Interviewer: The target is a DUF1871 family protein from Haemophilus.

Target sequence: MEINEIRTIFLKYWDPILIGDNELLIDEYDNYVNSMFGYLKRDNIDIDDIVDLLILFENEMGVETDLYTKRNVASKLIK

Starting antibody Fv: VH: QVQLKESGPGLVAPSQSLSITCTVSGFSLTGYLIHWVRQPPGKGLEWLGVIFLDGVPNYNSALMSRLSINRDNSKSQVFLKLNSLQTDDTAIYYCARSEVLSRGKFDYWGQGTLVTVSA VL: DIQMTQSPASLSASVGETVTITCRASENVDTRVAWYQHKQGKSPQLLVYNANNLAEGVPSRFSGSGSGTQFSLKINSLQPEDFGSYYCQHGYSYPLTFGGGTKLEIK

Co-folded model of the target and the binder:
Amino acid sequence: MEINEIRTIFLKYWDPILIGDNELLIDEYDNYVNSMFGYLKRDNIDIDDIVDLLILFENEMGVETDLYTKRNVASKLIK
Amino acid sequence: QVQLKESGPGLVAPSQSLSITCTVSGFSLTGYLIHWVRQPPGKGLEWLGVIFLDGVPNYNSALMSRLSINRDNSKSQVFLKLNSLQTDDTAIYYCARSEVLSRGKFDYWGQGTLVTVSA
Amino acid sequence: DIQMTQSPASLSASVGETVTITCRASENVDTRVAWYQHKQGKSPQLLVYNANNLAEGVPSRFSGSGSGTQFSLKINSLQPEDFGSYYCQHGYSYPLTFGGGTKLEIK
Repeated sequence: MEINEIRTIFLKYWDPILIGDNELLIDEYDNYVNSMFGYLKRDNIDIDDIVDLLILFENEMGVETDLYTKRNVASKLIK
Repeated sequence: QVQLKESGPGLVAPSQSLSITCTVSGFSLTGYLIHWVRQPPGKGLEWLGVIFLDGVPNYNSALMSRLSINRDNSKSQVFLKLNSLQTDDTAIYYCARSEVLSRGKFDYWGQGTLVTVSA
Repeated sequence: DIQMTQSPASLSASVGETVTITCRASENVDTRVAWYQHKQGKSPQLLVYNANNLAEGVPSRFSGSGSGTQFSLKINSLQPEDFGSYYCQHGYSYPLTFGGGTKLEIK
């Protein structure tokens, strides 16, 4: 999974601070995109790990998306 | 200070259910995983399961049909339930914490609680 | 499931000696192995994580090594407080498993 693919998934399906429509802010999640890119290189990462990582990212931002949103994002990242 | 403490029934009859509560302090359950481990008398450590941040558990394969792990973040508590008890479920039961993706790093453990399954 | 085979099951040594305990994984676990000390009447304590990282507060006489399927815990210059049981554990994938343990006794 390449960085641009992860960024697109985060902007389209995750987007916890609702900025995905703003072309000036498309790199706003890039710290999390880069972190996720590193984690997805592990052979042993699963959907539950990815959901937990998204929860930690949301805690850092002070936001929360529903569980379905995070599981949907995780399933797209694993594919 | 990071602390975990198990509270269990002590003595339970066979065929009944075991319930143990792990109460944590000094950290938030919204940021850490809780694992359960037991040690039968004279035997080694046995991993029982984990509960993830979103409340989904993963269980020891041999026990998964009898085991249930749940959490209540607002009470700082994680719960272990083991059904259909046998005498070989007698053990000291521990809860332990790990960070996300730090599966083999149980940095803090509770003191343990002995559960005896006996008629 | 990944099995962890630990040896020896028991070991006698004197204060001041150096001992090595080994653990073999049934599959490649990269460096995802931890070591715990467990003294009777106490809770387990983390000694080493990710094969070779000492946990906070653990004396430097402890060291871990290995990758793939072969792992070791070395204890230099044994002290009286080092006698007890030791367990390896893999953290590569769920379910997690412990080795069978090594009881380290004073000679």

Designer: All structures and binding effects here are model predictions, with no laboratory measurement behind them.

Interviewer: Numbering each chain sequentially, what does heavy-chain Asn58Lys do?

Designer: It ranks better and is carried forward. This CDR-H2 asparagine has no stable contact, whereas lysine forms salt bridges with target Asp46 and Asp48. A long, positive side chain seems to suit that acidic patch.

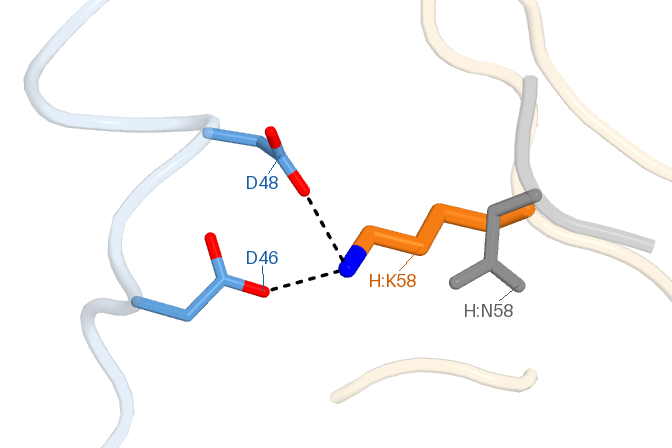
Heavy-chain Asn58Lys with target Asp46 and Asp48, showing the old side chain in gray, the new in orange and target residues in blue. Here and below, any dashes link polar atoms that lie close in one sampled model; only those that persist from model to model count as bonds in the text.

Interviewer: What about heavy-chain Val100Tyr with light-chain Tyr92Trp?

Designer: Predicted affinity falls sharply. In the parent sequence, Val100 in CDR-H3 rests against target Asp52, Leu53 and Leu56, while Tyr92 in CDR-L3 touches target Asn44. The mutant cannot be placed reliably. Crowding is plausible, but neither substitution can be blamed individually.

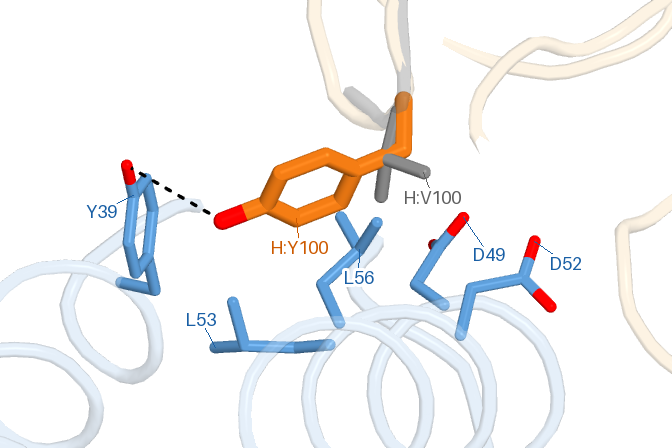
Heavy-chain Val100Tyr with target Tyr39, Asp49, Asp52, Leu53 and Leu56.

Interviewer: And heavy-chain Gly31Asn, in CDR-H1?

Designer: This mutant is more likely to bind, by the model, and becomes the parent sequence. Glycine only grazes target Leu56. Asparagine supplies an amide that hydrogen-bonds to target Asn59, which probably explains the gain.

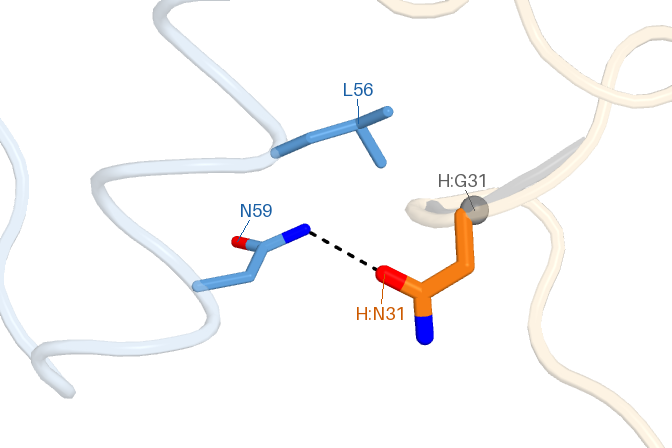
Heavy-chain Gly31Asn with target Leu56 and Asn59.

Interviewer: How does light-chain Ser93Glu fare?

Designer: It ranks about the same, so serine stays. Either residue at this CDR-L3 position lies against target Asn44, and the added charge finds no partner.

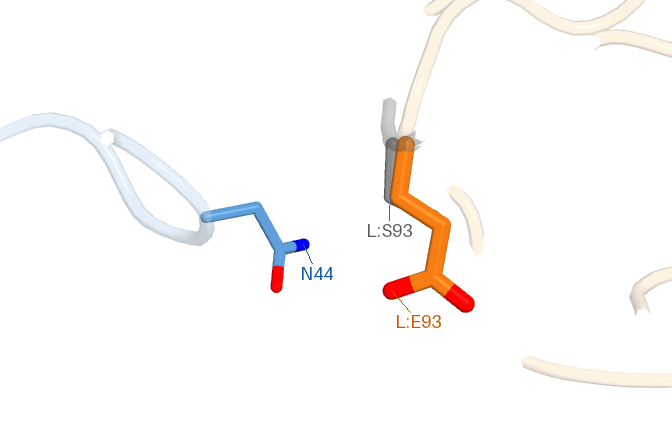
Light-chain Ser93Glu with target Asn44.

Interviewer: What happens with heavy-chain Leu53Pro, in CDR-H2?

Designer: It ranks far worse. The leucine nestles against target Asp52, Ile55 and Leu56, and its backbone hydrogen-bonds to that aspartate. With proline, no dependable binding arrangement emerges. Proline is shorter, lacks a backbone NH and restricts the loop's shape, any of which could matter.

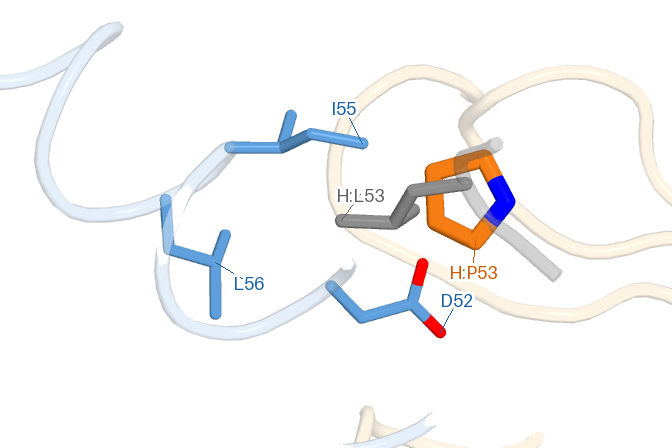
Heavy-chain Leu53Pro with target Asp52, Ile55 and Leu56.

Interviewer: And heavy-chain Arg103Ile, in CDR-H3?

Designer: Predicted affinity drops steeply. Although it sits near the positive target Arg42, the arginine forms a salt bridge with target Asp49 and a hydrogen bond to the target's Asn44 backbone. Isoleucine can make neither, and heavy-chain Leu101 and Lys58 lose contacts too. New light-chain contacts apparently fail to compensate.

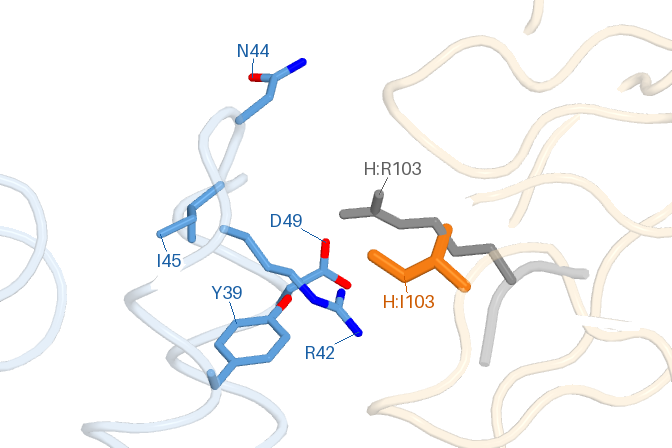
Heavy-chain Arg103Ile with target Tyr39, Arg42, Asn44, Ile45 and Asp49.

Interviewer: What about heavy-chain Arg103Lys?

Designer: It ranks worse, though the drop is smaller. Lysine keeps both the salt bridge to target Asp49 and the bond to the target's Asn44 backbone, so the contacts do not readily explain the loss. Arginine's longer reach and broad guanidinium group may fit better, and it stays.

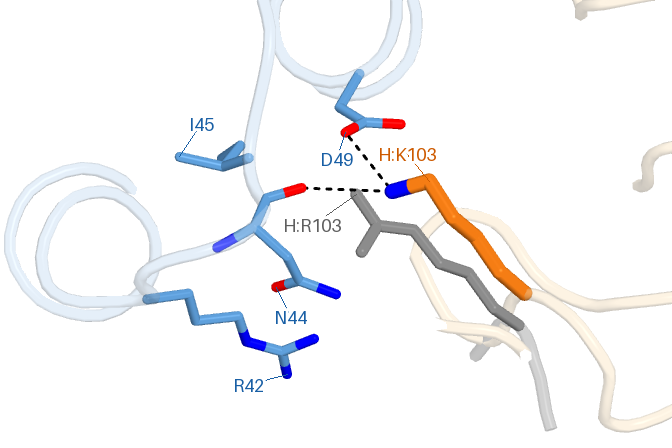
Heavy-chain Arg103Lys with target Arg42, Asn44, Ile45 and Asp49.

Interviewer: What comes of heavy-chain Asp54Ser with light-chain Asp30Ser?

Designer: Predicted affinity rises, and both join the parent sequence. Heavy-chain Asp54, in CDR-H2, sits near target Asp48 and Asp52. Serine removes that like-charge pairing and keeps a backbone hydrogen bond to target Asp52, while giving up a salt bridge to target Arg71 and contact with target Val51. In CDR-L1, the other serine removes a negative charge beside target Asp43. Reduced repulsion is the likely benefit, but the credit cannot be divided.

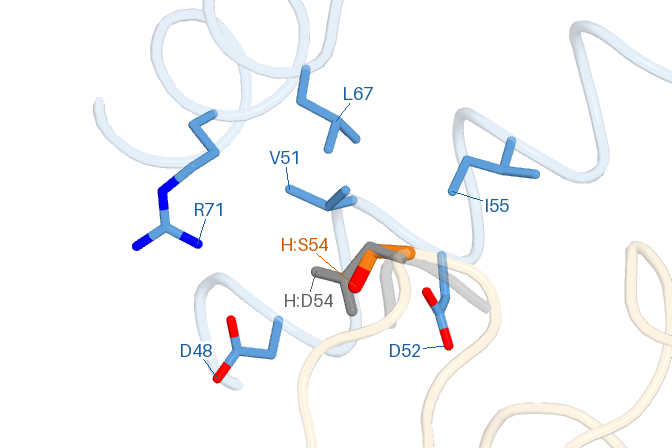
Heavy-chain Asp54Ser with target Asp48, Val51, Asp52, Ile55, Leu67 and Arg71.

Interviewer: How about heavy-chain Val100Leu?

Designer: By the model, this mutant is far less likely to bind. Leucine meets target Asp52, Leu53 and Leu56 just as valine does. However, heavy-chain Asn31 loses its bond to target Asn59, and heavy-chain Leu53 loses touch with target Leu56. The larger side chain may push neighboring loops off the helix, which would also fit the tyrosine mutant.

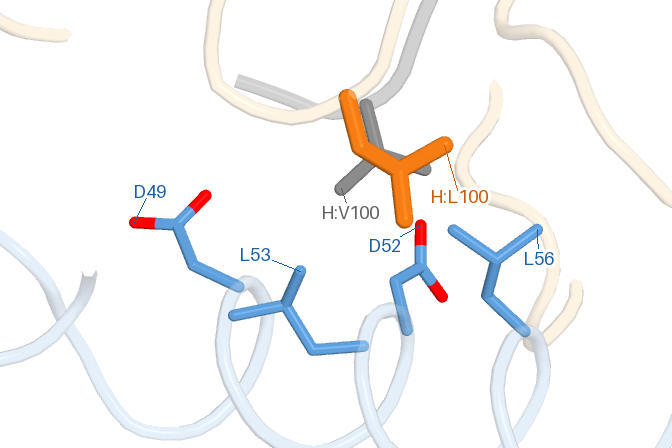
Heavy-chain Val100Leu with target Asp49, Asp52, Leu53 and Leu56.

Interviewer: And heavy-chain Leu101Met with light-chain Tyr92His?

Designer: Predicted affinity is essentially unchanged, and neither is kept. In CDR-H3, methionine reproduces leucine's contacts with target Tyr39, Arg42, Ile45, Asp49 and Leu53, including the backbone hydrogen bond to that arginine. Histidine still hydrogen-bonds to target Asn44, but loses the backbone bond there and the contact with target Asp43. Both look tolerated, although opposing effects could cancel.

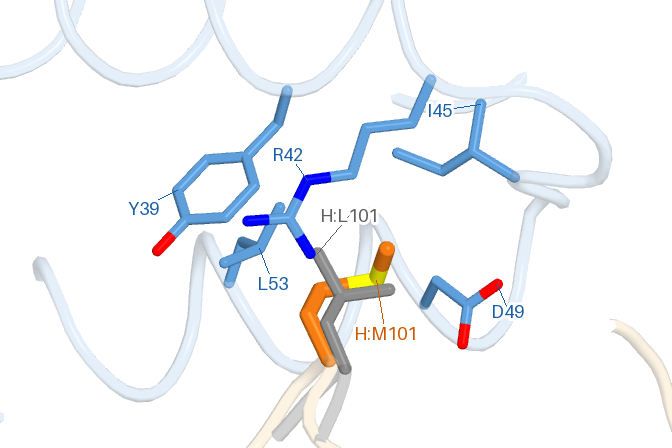
Heavy-chain Leu101Met with target Tyr39, Arg42, Ile45, Asp49 and Leu53.

Interviewer: What does heavy-chain Ser54Leu do?

Designer: The mutant ranks far below the parent sequence. Leucine keeps serine's backbone bond to target Asp52 and adds contact with target Asp48 and Val51, but heavy-chain Lys58 no longer lies snugly against that Asp48. A bulky, oily group may be costly beside carboxylates that prefer water or polar partners. Being uncharged is evidently not enough here.

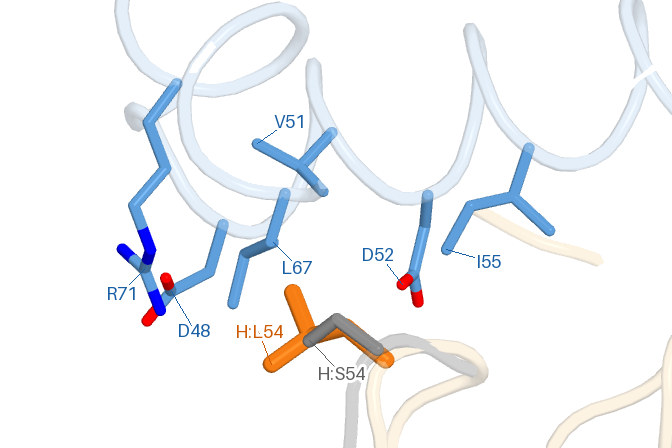
Heavy-chain Ser54Leu with target Asp48, Val51, Asp52, Ile55, Leu67 and Arg71.

Interviewer: And heavy-chain Leu101Val?

Designer: There is a large fall in predicted affinity. Leucine fills the space around target Tyr39, Ile45 and Leu53, whereas the valine mutant has no trustworthy placement. Since methionine appears acceptable, the site probably needs more reach than short, beta-branched valine offers.

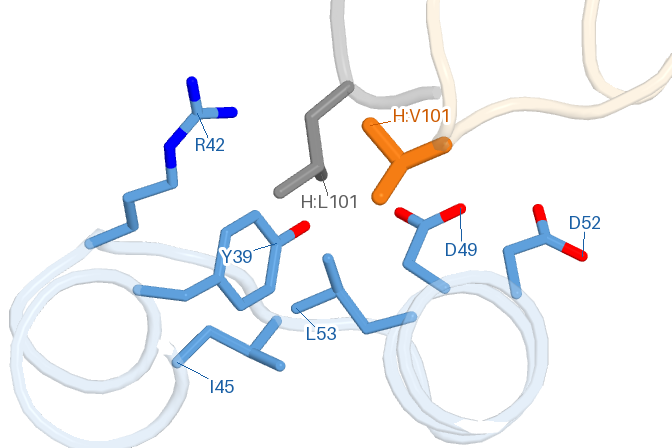
Heavy-chain Leu101Val with target Tyr39, Arg42, Ile45, Asp49, Asp52 and Leu53.

Interviewer: What about light-chain Tyr92Lys?

Designer: It ranks roughly level, and tyrosine stays. Tyrosine lies against target Asp43 and Asn44 and hydrogen-bonds to the latter, while lysine hardly reaches either. Those contacts therefore seem to contribute little, consistent with the histidine mutant.

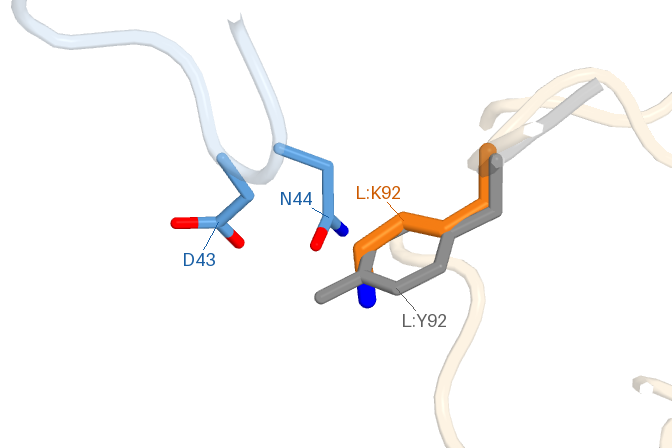
Light-chain Tyr92Lys with target Asp43 and Asn44.

Interviewer: How does heavy-chain Leu53Arg fare?

Designer: It is much less likely to bind, according to the model, which finds no convincing arrangement for the complex. Arginine might seem suited to target Asp52, but leucine also covers target Ile55 and Leu56. Together with proline, this suggests a need for leucine's particular hydrophobic shape.

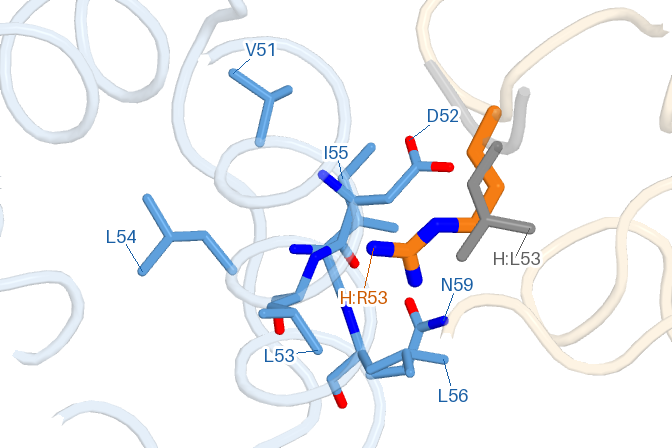
Heavy-chain Leu53Arg laid onto the parent sequence's pose, with target Val51, Asp52, Leu53, Leu54, Ile55, Leu56 and Asn59.

Interviewer: And heavy-chain Phe52Asn with heavy-chain Arg103Thr?

Designer: The pair ranks far worse. In CDR-H2, the phenylalanine ring spans target Asp48, Asp49 and Asp52, while asparagine reaches only the last. Threonine loses arginine's salt bridge to target Asp49 and its bond to the target's Asn44 backbone, and other CDR-H2 contacts loosen. The earlier position 103 mutants suggest that losing arginine could suffice, so the ring's contribution remains uncertain.

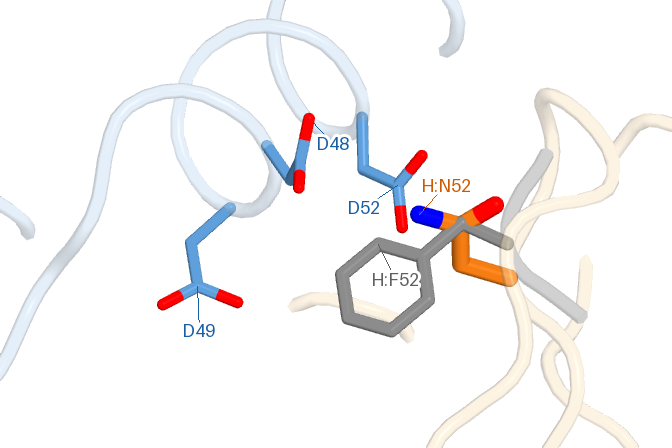
Heavy-chain Phe52Asn with target Asp48, Asp49 and Asp52.

Interviewer: Which design comes out best overall?

Designer: The one carrying heavy-chain Gly31Asn, Asp54Ser and Asn58Lys with light-chain Asp30Ser. It ranks far better than the start, and its interface is predicted with confidence.

Its sequence: VH: QVQLKESGPGLVAPSQSLSITCTVSGFSLTNYLIHWVRQPPGKGLEWLGVIFLSGVPKYNSALMSRLSINRDNSKSQVFLKLNSLQTDDTAIYYCARSEVLSRGKFDYWGQGTLVTVSA VL: DIQMTQSPASLSASVGETVTITCRASENVSTRVAWYQHKQGKSPQLLVYNANNLAEGVPSRFSGSGSGTQFSLKINSLQPEDFGSYYCQHGYSYPLTFGGGTKLEIK

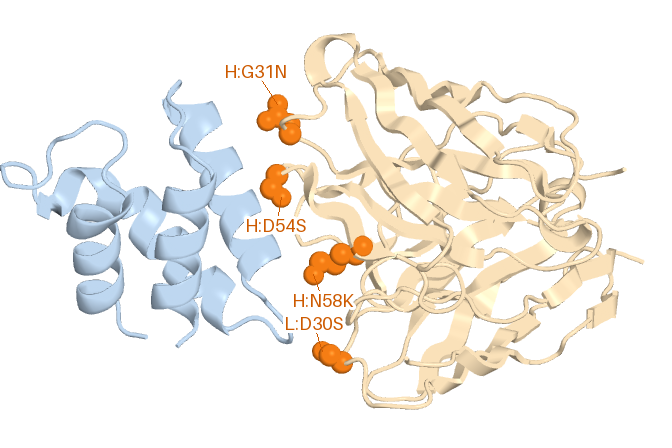
The final complex, with the target in pale blue, the antibody in pale orange and side chains that differ from the start as orange spheres.

Interviewer: So what does this target want from a binder?

Designer: The predictions favor a closely fitted heavy-chain core: leucine at 53 against target Ile55 and Leu56, compact valine at 100, and leucine or perhaps methionine at 101, reaching target Tyr39 and Ile45. Heavy-chain Phe52 also covers the helix, though its importance is less certain.

Around that core, they favor heavy-chain Arg103 for target Asp49, heavy-chain Lys58 for target Asp46 and Asp48, and heavy-chain Asn31 for target Asn59. Serines at heavy-chain 54 and light-chain 30 are favored as a pair over aspartates facing the acidic surface. Light-chain 92 and 93 look more forgiving.

In the heavy chain, the predictions argue against proline or arginine at 53, oily bulk at 54, enlarging 100, shortening 101 and replacing Arg103, even with lysine.